# Nanobody variants against a RelE/StbE family addiction module toxin

Target, a bacterial RelE/StbE family toxin: MVYQIVILSKAFHSLESLDKLTAKRILDKLSWLSQNFDNITHSPLKDAFSGTYKLRVGEWRVIYSFDVDKRVITVHLIGHRRDIYKLH

Starting nanobody (numbered sequentially): QVQLQESGGGLVQPGGSLRLSCAASGFSSILNQMNWVRQAPEKGLEWVSAIVGDGEVTYYKDSVKGRFTVSRDNAKNTLYLQMNSLKPEDAAQYYCAKLDVTSSSWRIYRGQGTQVTVSS

Here is the predicted structure of the unmutated complex.
Amino acid sequence: MVYQIVILSKAFHSLESLDKLTAKRILDKLSWLSQNFDNITHSPLKDAFSGTYKLRVGEWRVIYSFDVDKRVITVHLIGHRRDIYKLH
Amino acid sequence: QVQLQESGGGLVQPGGSLRLSCAASGFSSILNQMNWVRQAPEKGLEWVSAIVGDGEVTYYKDSVKGRFTVSRDNAKNTLYLQMNSLKPEDAAQYYCAKLDVTSSSWRIYRGQGTQVTVSS
């Protein structure tokens, strides 16, 4: 089942600031997540990030949530693994 | 070729309303999201709102929730932003923006923008 991808403000700005190759790799992985959503094990986050999940793309992380009824994946943050949890 | 053209900006008093339009064409994308962003003088680009799919899912920056409504008419390939209860802080150049991703590349497209001025 294919999910729609929504890129929210902080993640949108992050994509604009990333080098083109890195941004493309992240977007390709999000496309994969959308197309394979029902067939994967999602990696939940805890504490301040409870209710969200992480997607790994090399050294980069995508923080997302989803709505099964609306079939929407919402991307909240994109950042380097060293910095991502400091962004919020 | 992707093209975006904004219109509908103008001068209004605080508390007034404007409706922005964005004519869109030429897209090839795996993402079905259209965005409104804005830029005030000497400030960075600020994301305002997004709409996904056929208009069923919308998102807003906290400071505009309840005042702004994003919508789209897919038959006309047009994105709208209804702005009510306008405040001086809303004054900016408004752009529609789309992230377009193909198998070989990606880009963020923006039009020329339309100016919104809020003054008493």

Nothing here was measured, and all structures and binding effects are computational predictions.

## CDR1 and CDR2

Trial 1 introduced L31F in CDR1 and E56F in CDR2 of the starting nanobody, which had no reliable placement from which to read contacts. The predicted effect on binding was strongly favorable, and the variant became the parent sequence. Binder F31 lay against target I5, I7 and L27, while binder F56 grazed target K70. Covering that hydrophobic patch plausibly helped, although neither mutation was tested alone.

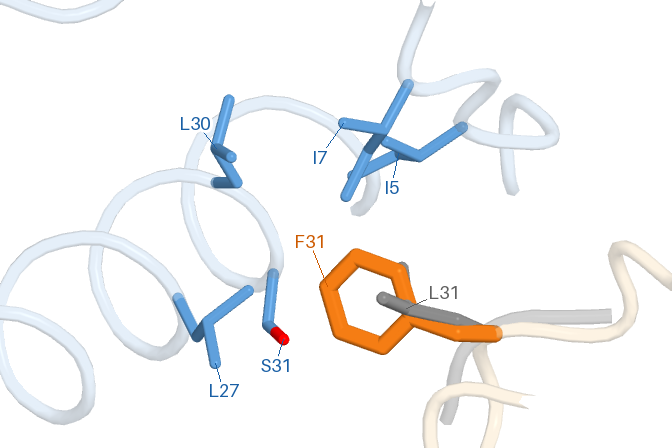
L31F beside target I5, I7 and L27, with the old side chain gray, the new one orange and target residues blue. The close-ups each come from a single predicted structure, whose polar contacts are dashed; the text goes by what most predictions agree on, which may be fewer bonds.

## CDR3 and the helical face

Trial 2 combined I30G and W106F. Binder I30 had touched target S31, while W106 in CDR3 had rested on target K20, A23, K24 and L27 and hydrogen-bonded to K20. As a result of the pair, predicted affinity fell sharply, and neither was kept. F106 retained much of the packing but no bonds to K20, and G30 made no lasting contact. Either loss could have contributed.

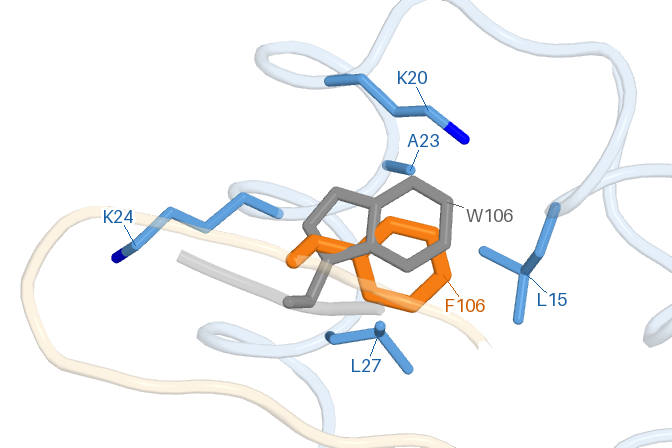
W106F beside target L15, K20, A23, K24 and L27.

Trial 3 made L99Q and S105D in CDR3, where L99 had contacted target L27 and S105 had brushed target K24. With these mutations, modelled binding came out far weaker than for the parent sequence. The nanobody could no longer be placed reliably, possibly because polar glutamine suited the hydrophobic surface poorly.

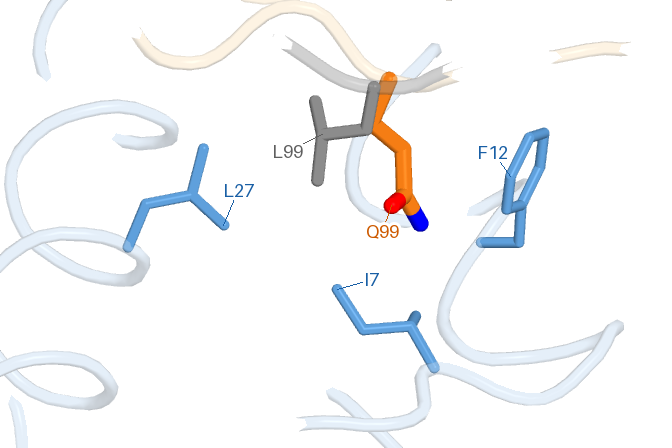
L99Q beside target I7, F12 and L27.

Trial 4 paired W106F with R107Q, replacing the tryptophan on the target helix and an arginine that grazed target K20. The predicted effect was detrimental. F106 touched target L15, A23 and L27 but no longer K20 or K24, and Q107 had no consistent partner. Phenylalanine lacks the indole NH that bonded to the K20 backbone, which may explain part of the decline.

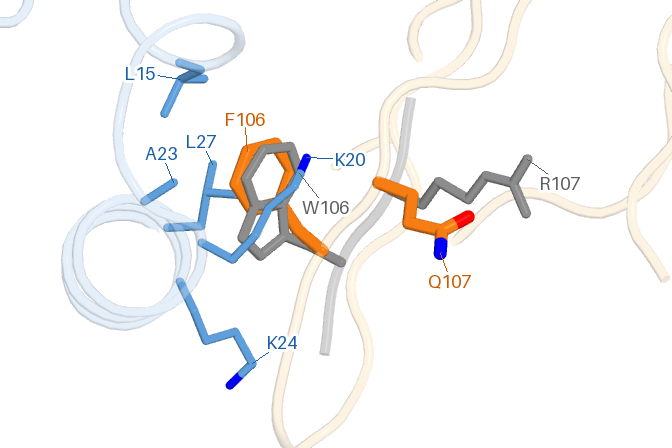
W106F and R107Q beside target L15, K20, A23, K24 and L27.

Trial 5 combined W106M, at the same helix contact, with Y59F in CDR2. Y59 had covered target V6 and L8 and hydrogen-bonded to target T74. As a result of these mutations, computed affinity dropped steeply, leaving the parent sequence unchanged. Both new residues kept nonpolar contacts, but the bonds to target K20 and T74 disappeared, and binder R107 sat near the similarly charged K20. Packing alone seemed insufficient at one or both sites.

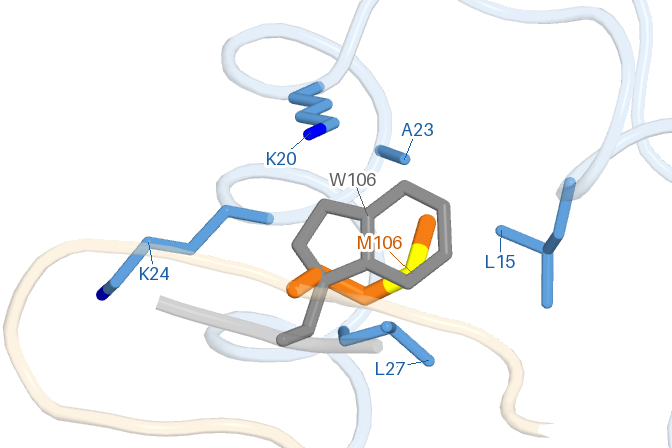
W106M beside target K20, A23, K24 and L27.

## The strands and the adjoining hydrophobic patch

Trial 6 made F56S in CDR2, replacing a ring that only skimmed target K70. With F56S, predicted binding came out stronger than for the parent sequence, and it was carried forward. S56 lightly touched target Q4, K70 and V72, while binder V52 reached V72 and binder D54 gained hydrogen bonds to Q4. The small polar residue probably let the loop settle against the target strands.

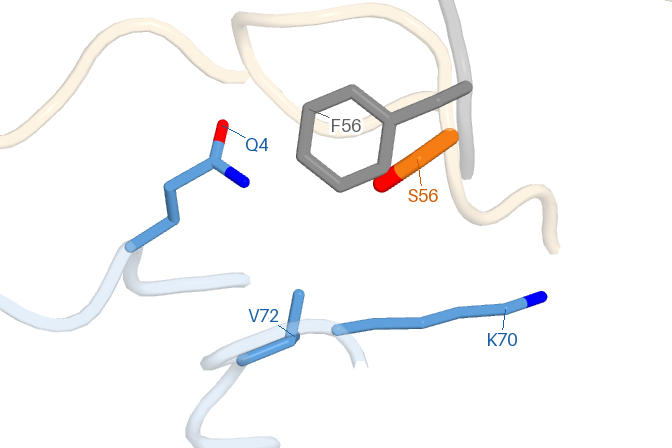
F56S beside target Q4, K70 and V72.

Trial 7 introduced L99F and S103D in CDR3. L99 had sat against target F12 and L27, and the S103 backbone had bonded to target K24. The modelled effect was strongly detrimental. F99 contacted target I7, F12 and L15 but left L27, and D103 lost the bond. The bulkier ring or the added charge may have displaced the loop.

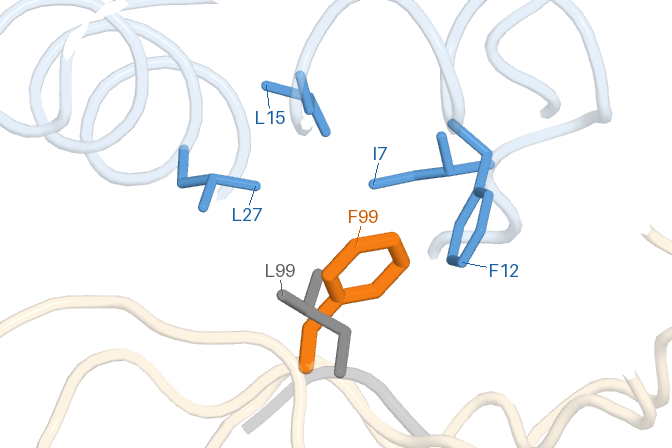
L99F beside target I7, F12, L15 and L27.

Trial 8 made V52A, shortening a CDR2 residue that lay on target Q4, V6 and V72. Predicted affinity held, and the parent sequence was retained. A52 only grazed V6, and binder D54 lost its contacts with Q4, suggesting that these interactions were dispensable here.

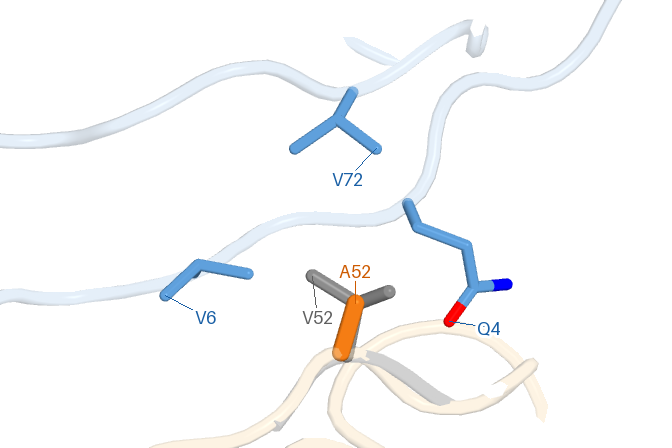
V52A beside target Q4, V6 and V72.

Trial 9 combined G53R and Y59G in CDR2. The G53 backbone had bonded to target Q4, and Y59 had spanned target V6, L8 and T74. With both mutations, computed binding came out weaker than for the parent sequence. R53 and G59 kept only glancing contacts, with Q4 and L8 respectively. New contacts from binder N35 and W47 around target F12 may have partly offset the losses.

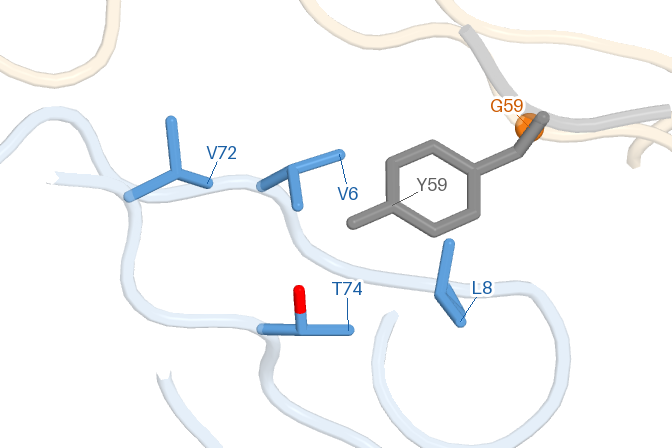
Y59G beside target V6, L8 and T74.

Trial 10 tested L99S alone, at the CDR3 contact with target F12 and L27. Its predicted effect was strongly detrimental, and no dependable binding arrangement emerged. Together with the glutamine and phenylalanine variants, this suggested a preference for a nonpolar side chain of about leucine's size.

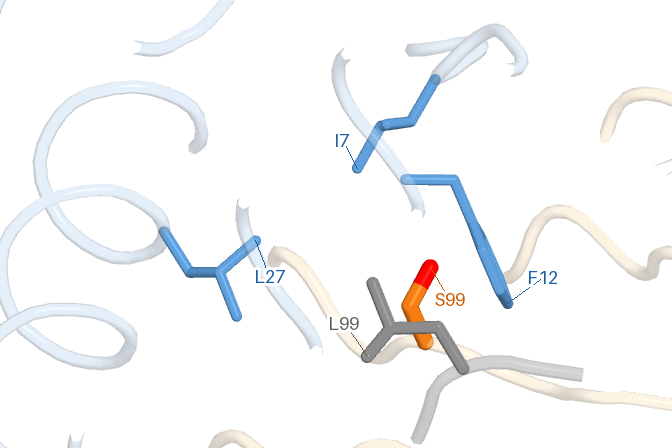
L99S beside target I7, F12 and L27.

Trial 11 made F31Y in CDR1, where the ring had covered target I5, I7, L27 and L30. Expected affinity held, and F31 stayed in the parent sequence. Y31 hydrogen-bonded to the target L27 backbone but lost L30. The new bond perhaps only repaid the cost of burying a hydroxyl.

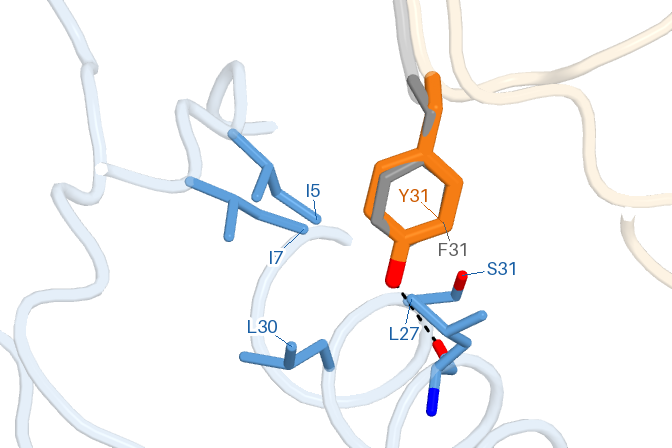
F31Y beside target I5, I7, L27 and L30.

## The CDR2 loop

Trial 12 introduced D54E and S56G. Binder D54 had hydrogen-bonded to target Q4, and S56 had brushed target Q4, K70 and V72. With this pair, predicted binding came out weaker than for the parent sequence. Neither new residue engaged the target steadily, and binder V52, V57 and Y59 each lost a contact. Because the Q4 bonds had seemed dispensable in trial 8, wider loosening of the loop was a likelier cause.

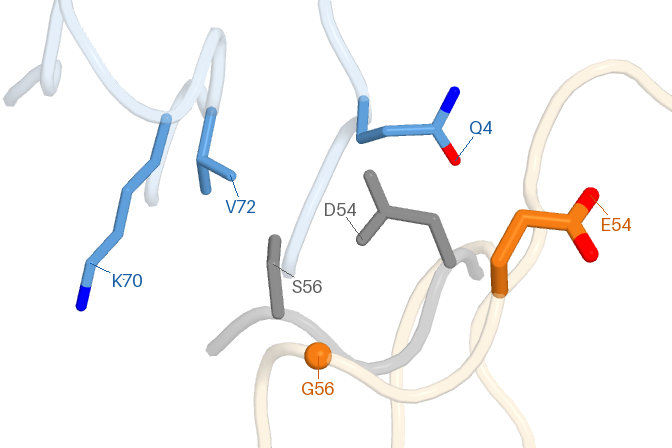
D54E and S56G beside target Q4, K70 and V72.

Trial 13 made V52Y and V57I, enlarging one valine that touched target Q4, V6 and V72 and another that touched target K70. The computed effect was strongly detrimental. I57 added V72, but Y52 kept only V6, and binder D54 disengaged from Q4. Since alanine had been tolerated at position 52, crowding by tyrosine was plausible, although V57I could have contributed.

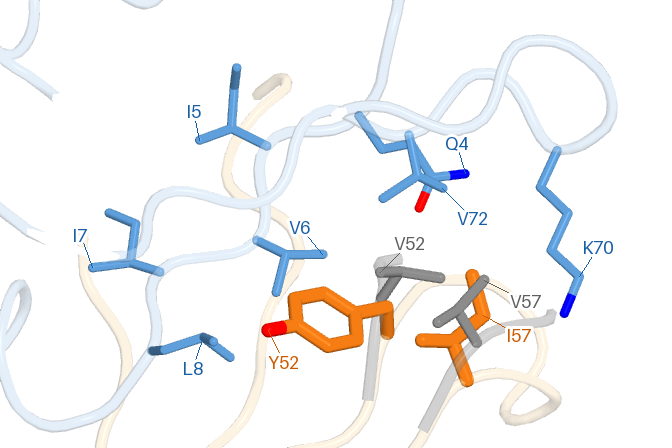
V52Y and V57I beside target Q4, V6, K70 and V72.

Trial 14 combined V52R and S56D, at positions that had both contacted target Q4 and V72. As a result of the pair, modelled affinity decreased sharply, and neither was kept. R52 preserved the valine's contacts and bonded to the target K70 backbone, while D56 grazed K70. However, binder D54 lost part of its hold on Q4, and binder Y59 lost packing against target T74. The contacts did not clearly explain so large a decline.

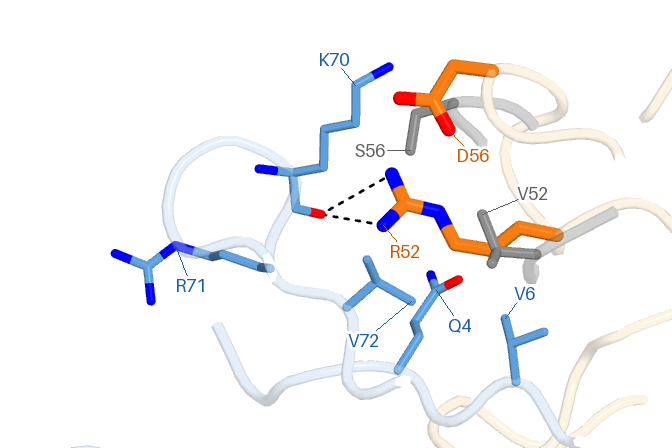
V52R and S56D beside target Q4, V6, K70 and V72.

## CDR1 and the strand edge

Trial 15 introduced I30P and N35Y. Binder I30 had rested on target I5, and N35 had scarcely reached target F12. With these mutations, predicted binding came out stronger than for the parent sequence, and both were carried forward. P30 had no lasting contact, whereas Y35 pressed against target I7 and F12. Y35 and framework W47 both hydrogen-bonded to the I7 backbone, replacing a bond from binder Q33. Tyrosine may have filled a gap and proline may have stiffened the loop, but their effects were not separated.

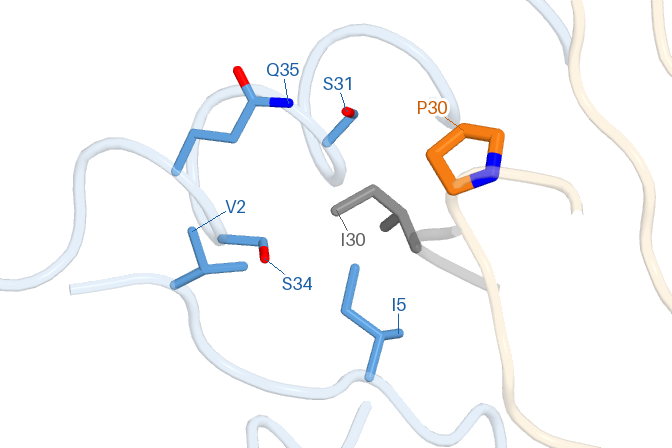
I30P beside target V2, I5 and S31.

Trial 16 made F31V and Y35W. Binder F31 had covered target I5, L27, L30 and S31, and Y35 had engaged target I7 and F12. The predicted effect was neutral, and the parent sequence was retained. V31 made no steady contact, W35 reproduced the tyrosine's interactions, and binder Q33 regained its bond to I7. Gains around I7 may have balanced the missing phenyl ring.

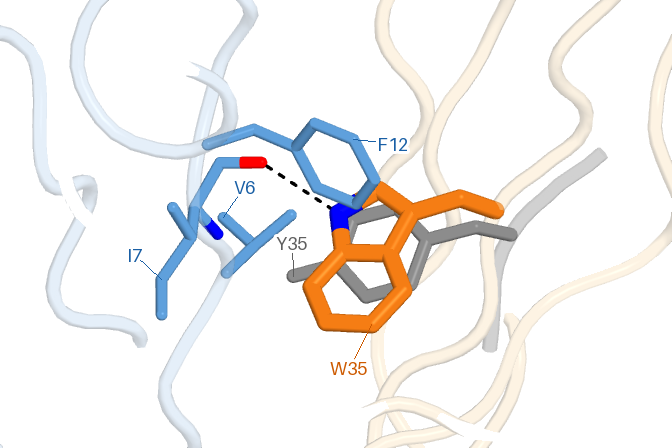
Y35W beside target V6, I7 and F12.

## What the target favored

The best design came from trial 15. It differed from the start by I30P, L31F, N35Y and E56S, had a confidently modelled interface, and was predicted to bind far more strongly.

Its sequence: QVQLQESGGGLVQPGGSLRLSCAASGFSSPFNQMYWVRQAPEKGLEWVSAIVGDGSVTYYKDSVKGRFTVSRDNAKNTLYLQMNSLKPEDAAQYYCAKLDVTSSSWRIYRGQGTQVTVSS

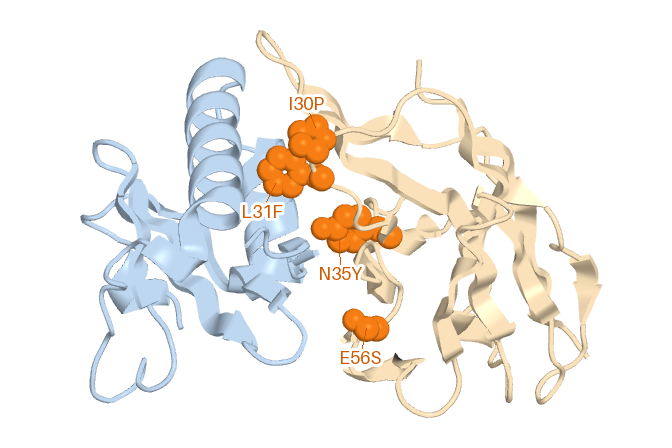
The whole final complex, with the target pale blue, the binder pale orange and side chains that differ from the start as orange spheres.

The predictions favored nonpolar coverage of target I5, I7, F12 and L27. The clearest preference was for leucine at binder position 99. Phenylalanine or tyrosine suited position 31, although valine was tolerated alongside W35, and the best-ranked variants had tyrosine or tryptophan at position 35, bonded to the target I7 backbone. Two further aromatic residues combined packing with hydrogen bonds: binder W106 on the helix at target K20, and binder Y59 on the strands at target T74. Every variant that replaced either fared worse, though each carried a second mutation.

In CDR2, the predictions favored valine or alanine at position 52 and serine over phenylalanine at 56. They argued against a polar residue at 99 and, on the evidence of paired mutations only, against bulky residues at 52, 53 or 99 and aspartate at 56, 103 or 105.